The target is a DUF3168 domain-containing protein from Microbacterium.

Target sequence: MKDSELKTRLCEILGAIDDFAWNPTTPYTGAEVAVFFGAIDDAPDRAVGVRLYGGSDDDDLKARKAQIWVRGARGVRGSADDIADAVFTRFDKLSREGGILGIRRESMSDQGADDSDRDLRAENYTITLDNEEALQ

Starting nanobody, numbered sequentially along the chain: EVQLVESGGGLVQPGGSLRLSCAASGFQFSLWKMSWVRQAPGKGLEWIGRISDKGNTKYNPSLKSLVTISRDNSKNTLYLQMNSLRAEDTATYYCARATGGEDALDYWGQGTTVTVSS

Folding the sequences together gives this model.
């Protein structure tokens, strides 16, 4: 699985969460948490962004490091925390799906509020990938 | 591999009711939003509605009074109940796995055909 394919797969998984939406080709117009491939746009307020920042290609273990940026609603303390919790809950339930064996959270980081008073979080995960080539 | 298989289609009289089923496999069904879409002969795709992993539904406003979407996560099965059927409801009905909005559908079934005719 290519890294860009993994990023897209993570966006699809996050978009499947009840209060989330992944719109790869159309603008976000609803109230759901918007999922972004990479950097989060300035709108809508409630958003997550998916980035890959490391990993290994060892024959014994194929892994990737993902950072999920989380932005909460304007002026709403706890909004980013609730969104990050929803992301964690979904990733923690994921098992042996779409080439992903599992996802584990490594760290949680409060990044304060931006200039528009939206709380930010950076949530770091390790993704263990299926070595499907060995299953011929 | 993701598989979606619709069933329950057939010939039905006007005013009748029909329940379609979609059997899902190859993914964690209980974690995904699911949708129904239909295509009348010679027409484009028409989105019917979506059900979330928690059972929350959203419908095409023009079809809301006609249809009910439900799911049974213990059976990995999606349902479409249709009532008061009319000739204009003749179509191929597809289930699809949803990742977001109406057009964010990544896997589709083969479809099941419903014909409403006297």
């Amino acid at each position: 699985m290519k890294d860009s394919e993994l990023k897209t797969r993570l966006c699809e998984i996050l978009g499947a969460i009840d209060d989330f939406a992944w719109n790869p080709t159309t603008p976000y117009t609803g109230a759901e948490v918007a999922v972004f491939f990479g950097a989060i746009d300035d709108a809508p307020d409630r958003a997550v962004g998916v980035r890959l920042y490391g990993g290994s290609d060892d024959d014994d273990l194929k892994a990737r490091k993902a950072q999920i940026w989380v932005r909460g609603a304007r002026g709403v303390r706890g909004s980013a925390d609730d969104i990050a919790d929803a992301v964690f809950t979904r990733f923690d339930k994921l098992s042996r799906e779409g080439g992903i064996l599992g996802i584990r959270r490594e760290s949680m980081s409060d990044q304060g509020a931006d200039d528009s008073d939206r709380d930010l979080r950076a949530e770091n995960y390790t993704i263990t990938l299926d070595n499907e080539e060995a299953l011929q | 591999e993701v598989q979606l298989v619709e069933s329950g289609g057939g010939l039905v009289q006007p005013g009748g009711s029909l329940r379609l089923s979609c059997a899902a496999s190859g993914f964690q069904f209980s974690l995904w939003k699911m949708s129904w879409v239909r295509q009348a002969p010679g027409k484009g795709l028409e989105w019917i509605g979506r059900i979330s992993d928690k059972g929350n539904t959203k419908y095409n406003p023009s079809l809301k009074s006609l249809v009910t979407i439900s799911r049974d996560n213990s059976k990995n099965t999606l349902y479409l109940q249709m009532n008061s059927l009319r000739a204009e409801d003749t179509a191929t009905y597809y289930c699809a796995r949803a990742t977001g909005g109406e057009d964010a559908l990544d896997y589709w079934g083969q479809g099941t055909t419903v014909t409403v005719s006297s």

All structures and binding outcomes described here are computed predictions, not measurements.

In the first design, the binder mutation asparagine 56 to histidine leaves predicted affinity for the target about the same. Asn56, in CDR2, hydrogen-bonds to target Asp18. His56 keeps that bond and also rests against the aspartate, but the added contact brings no evident benefit. The starting nanobody remains the baseline, the best design so far and the one on which the next is built.

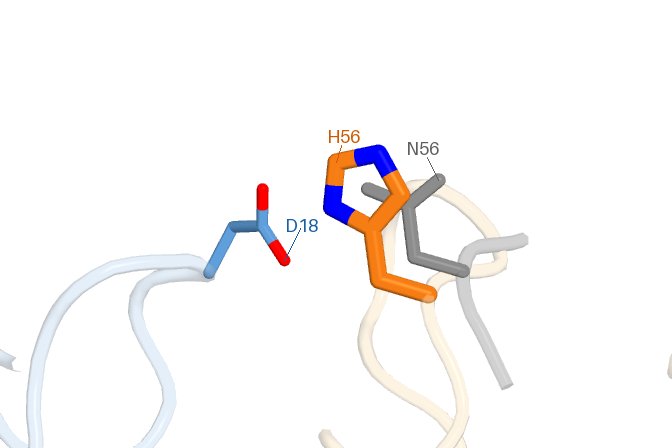
Asparagine 56 to histidine beside target Asp18, with the old side chain in gray, the new one in orange and the target residue in blue. These views use one predicted model apiece and draw its polar contacts as dashes; the discussion ignores those that don't recur across predictions.

A design combining glutamine 28 to threonine, lysine 33 to isoleucine and threonine 99 to phenylalanine shows a loss of predicted binding relative to the baseline. All three original residues hydrogen-bond to the target's backbone: Gln28 in CDR1 at Lys93 and Ser95, Lys33 in CDR1 at Gly15, Ile17 and Phe20, and Thr99 in CDR3, through its own backbone, at Trp22. The variant cannot be placed reliably on the target. Isoleucine lacks the amino group that lysine uses for its bonds, a plausible cost, but no single mutation can be blamed.

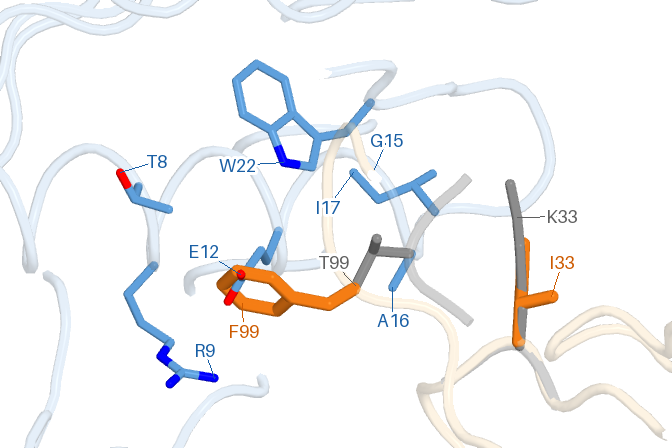
Lysine 33 to isoleucine and threonine 99 to phenylalanine, overlaid on the baseline pose near target Glu12, Gly15, Ala16, Ile17 and Trp22.

Against the same baseline, glutamine 28 to tyrosine, tryptophan 32 to tyrosine and aspartate 53 to valine together lower predicted affinity. Binder Trp32, in CDR1, lies against the target's helical residues Glu12, Ile13 and Ala16 and hydrogen-bonds to its Glu97. Binder Asp53, in CDR2, forms a salt bridge with target Arg90 but sits near the like-charged target Asp18. Tyrosine may not span the surface that tryptophan covers, although without a dependable model of the variant complex the cause stays open.

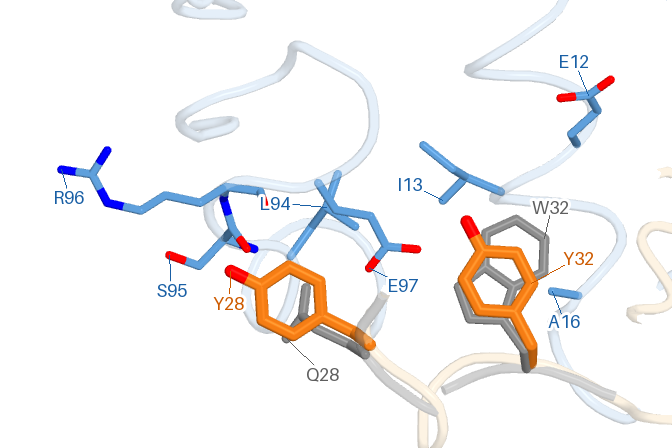
Glutamine 28 to tyrosine and tryptophan 32 to tyrosine, overlaid on the baseline pose near target Glu12, Ile13, Ala16, Ser95 and Glu97.

Engineered into the baseline, glutamine 28 to histidine, aspartate 53 to glutamine and arginine 97 to asparagine loosen predicted binding. Besides replacing Gln28, the set removes the binder's side of two salt bridges, from Asp53 to target Arg90 and from Arg97 in CDR3 to target Glu97. Neutral amides cannot reproduce such charge pairs, which may contribute. The variant's position on the target is too uncertain for new contacts to be assigned.

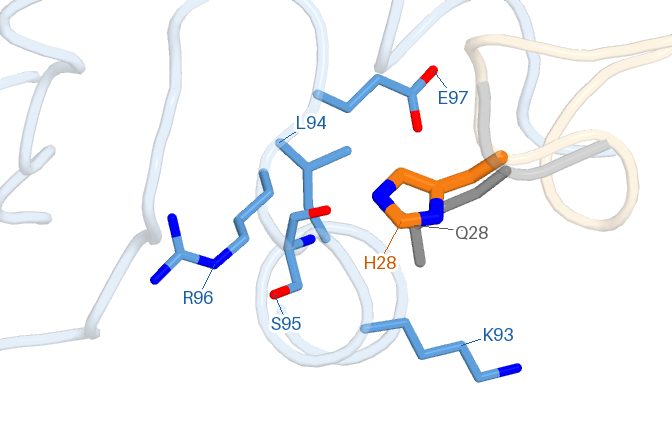
Glutamine 28 to histidine, overlaid on the baseline pose beside target Lys93 through Glu97.

The lysine 33 to proline mutation compromises predicted affinity. Binder Lys33 lies along target Ala16 and Asp18 while donating hydrogen bonds to the nearby backbone, whereas the proline variant finds no convincing binding mode. Proline cannot donate these bonds and also constrains the binder's main chain, so either lost contacts or a distorted CDR1 could be responsible.

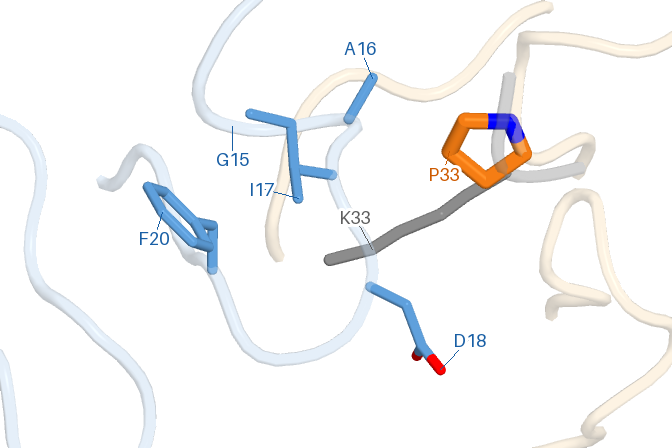
Lysine 33 to proline, with target Gly15, Ala16, Ile17, Asp18 and Phe20.

For aspartate 53 to valine paired with aspartate 106 to serine, the result is a large gain in predicted binding over the baseline. Each original aspartate lies near a target carboxylate, Asp53 near Asp18 and Asp106, in CDR3, near Glu12. Val53 gives up the salt bridge to target Arg90, but it packs against target Asp18 and bonds to it through the backbone. Ser106 settles against target Glu12.

Elsewhere, binder Lys54 trades packing for a backbone hydrogen bond to target Asp18, binder Asn56 loses its bond to that residue, and binder Thr99 adds one to the backbone of target Trp22. Relief of charge repulsion is a likely explanation, though this design does not separate the two mutations. Both are carried forward in the new baseline.

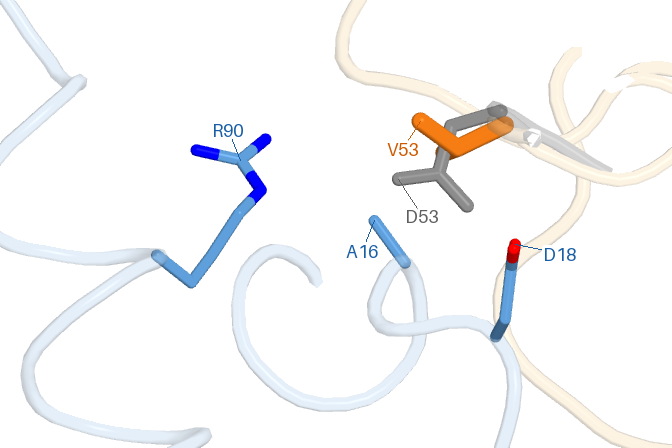
Aspartate 53 to valine, with target Ala16, Asp18 and Arg90.

Relative to this new baseline, glutamine 28 to lysine with valine 53 to aspartate lowers predicted affinity. Lys28 still bonds to the backbone of target Ser95 and touches target Glu97, but lacks glutamine's bonds to target Lys93 and Glu97. Asp53 only grazes target Ala16 and Asp18. The backbone bonds from binder Leu31 to target Arg90 and from binder Lys54 to target Asp18 also disappear, although the binder's Asn56 bond returns. Both CDR1 and CDR2 lose contacts, so either mutation may contribute.

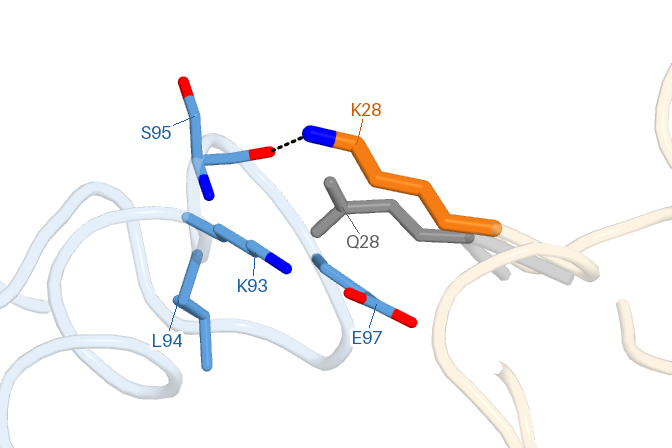
Glutamine 28 to lysine, with target Lys93, Leu94, Ser95 and Glu97.

Introduced into the baseline, arginine 50 to tyrosine weakens modelled binding. Binder Arg50, in CDR2, makes only marginal contact with target Glu32, and Tyr50 has no consistent partner on the target. The contacts explain little here, although a positive charge may be useful near this acidic surface.

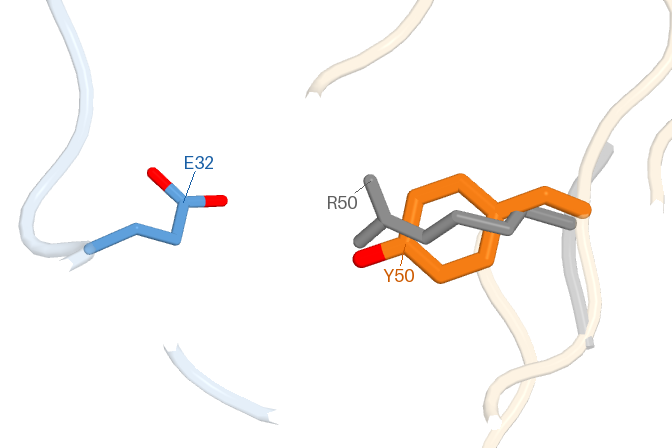
Arginine 50 to tyrosine, with target Glu32.

The leucine 31 to glycine mutation reduces expected affinity. Binder Leu31, in CDR1, packs against Arg90 and Lys93 on a target helix. Gly31 retains the backbone hydrogen bond to Arg90 but loses the packing, and binder Gln28 loses its bond to Lys93. New contacts from binder Lys54 to target Asp18 and from binder Asp103 to target Thr26 do not compensate. Leucine probably helps by covering the aliphatic stems of the two basic side chains.

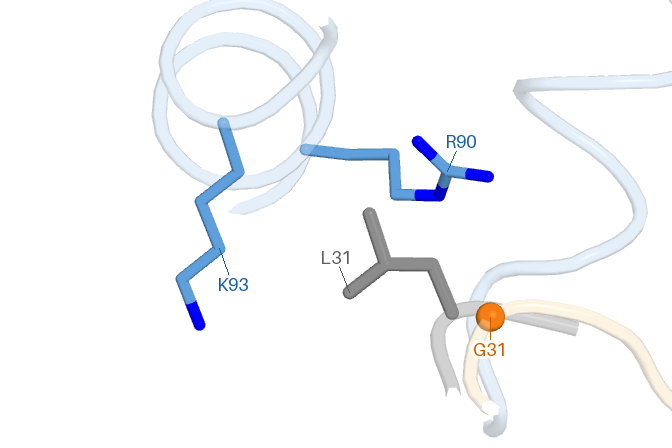
Leucine 31 to glycine, with target Arg90 and Lys93.

For the valine 53 to tyrosine design, the result is a large loss of predicted binding relative to the baseline. Where Val53 fits closely against target Asp18, Tyr53 merely brushes target Ala16, Asp18 and Lys93. The backbone bonds from binder positions 53 and 54 to Asp18 are lost, as are the contacts of binder Phe27 with target Glu97 and binder Gln28 with target Lys93. The ring appears too bulky to let CDR2 sit close.

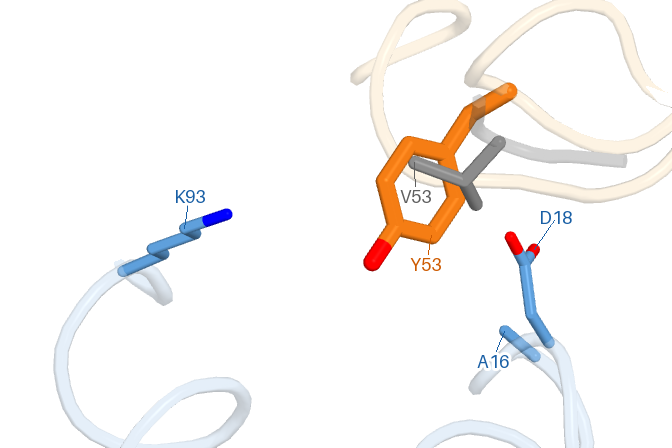
Valine 53 to tyrosine, with target Ala16, Asp18 and Lys93.

Compared with the baseline, serine 52 to leucine, glycine 100 to methionine and serine 106 to threonine together lower computed affinity. Ser52 in CDR2 and Gly100 in CDR3 touch the target only lightly. Their replacements make fuller contact, Leu52 with target Asp18 and Met100 with target Ala21 and Glu32, while Thr106 loses the contact with target Glu12. Placing large hydrophobic groups against carboxylates may cost more in desolvation than it returns, but the individual effects are unresolved.

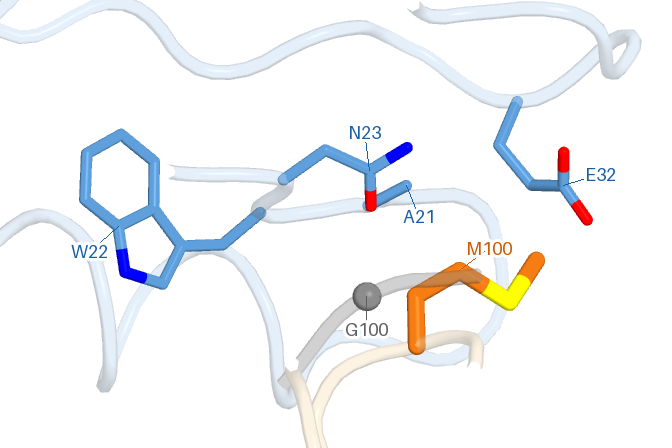
Glycine 100 to methionine, with target Ala21, Trp22, Asn23 and Glu32.

Built into the baseline, serine 52 to asparagine, glutamate 102 to proline and aspartate 103 to leucine tighten predicted binding. Asn52 packs against and hydrogen-bonds to target Asp18, which serine scarcely reaches, while binder Lys33 loses its packing there. Binder positions 102 and 103, in CDR3, make no persistent target contact before or after. The gain could reflect the amide's reach, the removal of two negative charges or a stiffer CDR3. All three mutations enter the baseline.

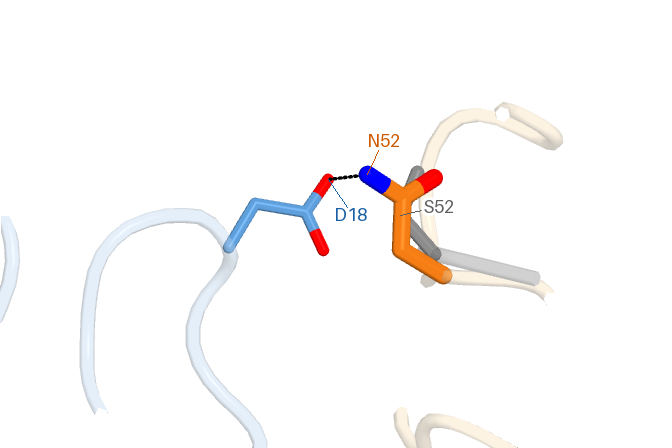
Serine 52 to asparagine, with target Asp18.

The paired mutations threonine 99 to aspartate and glycine 100 to phenylalanine severely compromise predicted affinity. Binder Thr99 nestles against target Glu12 and Trp22 and bonds to the Trp22 backbone through both its main chain and its side chain. Binder Gly100 skims target Ala21, Trp22 and Asn23. No reliable complex emerges for the variant. A carboxylate beside Glu12 and a large ring in place of glycine are both plausible causes.

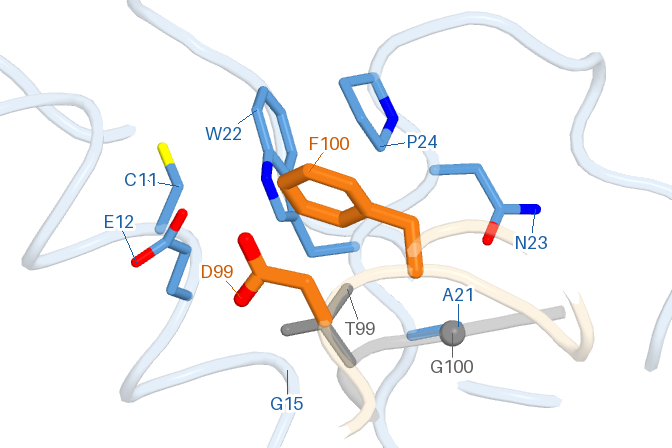
Threonine 99 to aspartate and glycine 100 to phenylalanine, overlaid on the baseline pose near target Glu12, Ala21, Trp22 and Asn23.

The leucine 105 to isoleucine design shows a gain in predicted binding over the baseline. Neither side chain at this CDR3 position contacts the target consistently. The differences lie elsewhere, in renewed packing of binder Lys33 and Val53 against target Asp18. An indirect effect on how the loops sit is possible, but local contacts do not account for the gain. Ile105 joins the baseline.

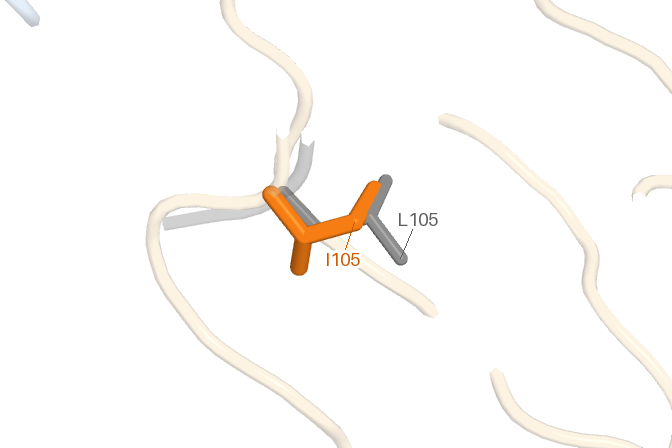
Leucine 105 to isoleucine, with no target residue near enough to be drawn.

Against the updated baseline, threonine 99 to glutamate sharply lowers predicted affinity. The threonine's contacts with target Glu12 and Trp22 give way to a complex with no well-defined arrangement. As a lone mutation, this shows that binder position 99 is sensitive in its own right. Glutamate is longer, lacks the hydroxyl and would bring negative charge toward target Glu12, and any of these could matter.

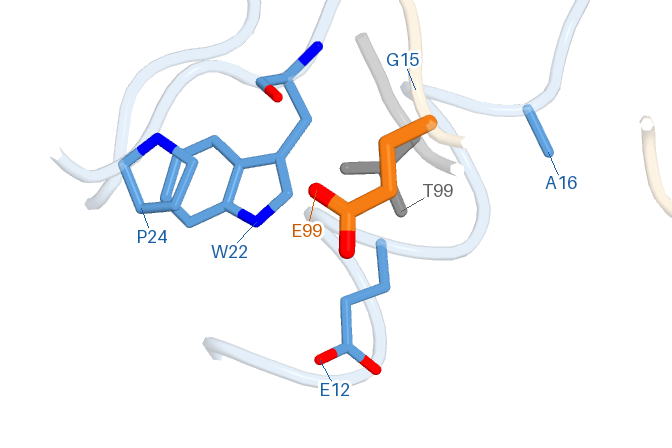
Threonine 99 to glutamate, with target Glu12, Gly15, Ala16, Trp22 and Pro24.

Placed alone in the baseline, valine 53 to aspartate loosens predicted binding. Asp53 hardly touches target Asp18, losing valine's packing and backbone bond. Binder Lys54 also loses its backbone bond to that residue, while binder Asn52 exchanges packing for a hydrogen bond that the current baseline lacks. This reversal isolates a benefit of valine over aspartate and is consistent with repulsion between the two carboxylates.

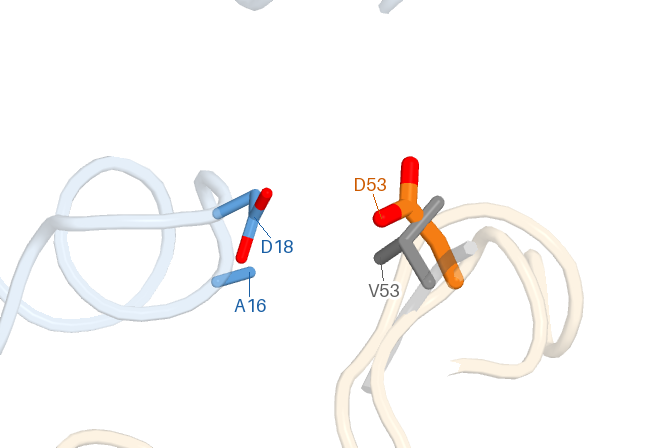
Valine 53 to aspartate, with target Ala16 and Asp18.

The mutations glutamine 28 to arginine and threonine 99 to tryptophan together greatly reduce predicted affinity. They replace the binder side chains that bond to the target backbone at Lys93 and Ser95 and at Trp22, and the variant's placement is left unresolved. Tryptophan may be too large for the space threonine occupies, but its effect cannot be separated from that of the arginine.

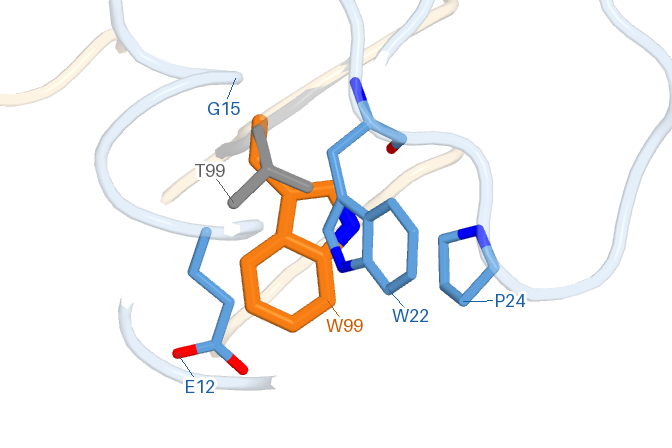
Threonine 99 to tryptophan, overlaid on the baseline pose near target Glu12, Gly15, Trp22 and Pro24.

The best design overall carries serine 52 to asparagine, aspartate 53 to valine, glutamate 102 to proline, aspartate 103 to leucine, leucine 105 to isoleucine and aspartate 106 to serine. It is predicted to bind far better than the starting nanobody, with moderate confidence in the modelled interface.

Final sequence: EVQLVESGGGLVQPGGSLRLSCAASGFQFSLWKMSWVRQAPGKGLEWIGRINVKGNTKYNPSLKSLVTISRDNSKNTLYLQMNSLRAEDTATYYCARATGGPLAISYWGQGTTVTVSS

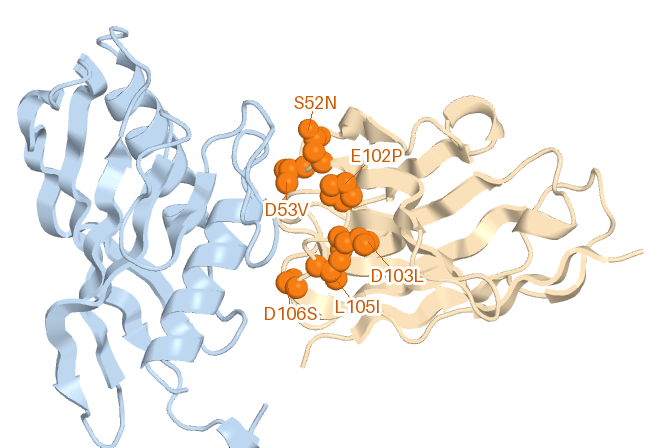
The final complex, with the target in pale blue, the binder in pale orange and the side chains that differ from the start as orange spheres.

The predictions favor a binder that keeps its CDR1 contacts. These come from Gln28 and Lys33 as hydrogen-bond donors to the target backbone, an aliphatic Leu31 against target Arg90 and Lys93, Phe27 against target Glu97, and the broad ring of Trp32 against target Glu12, Ile13 and Ala16. Single mutations support Leu31 and Lys33, while the case for the others rests on contacts or combined mutations.

Around target Asp18, the predictions favor a compact, uncharged residue such as valine at binder position 53, with the CDR2 backbone close enough to supply hydrogen bonds, and possibly an amide at 52. In CDR3 they favor the small, hydroxyl-bearing Thr99 against target Trp22 and, less certainly, a small neutral residue at 106 beside target Glu12. Binder Arg50 and Ile105 are also preferred to the alternatives tried, despite little or no direct contact.

The changes to avoid are acidic residues facing target Asp18 or Glu12, bulk at binder position 53 and probably at 99 and 100, and removal of the side chains that bond to the target's backbone.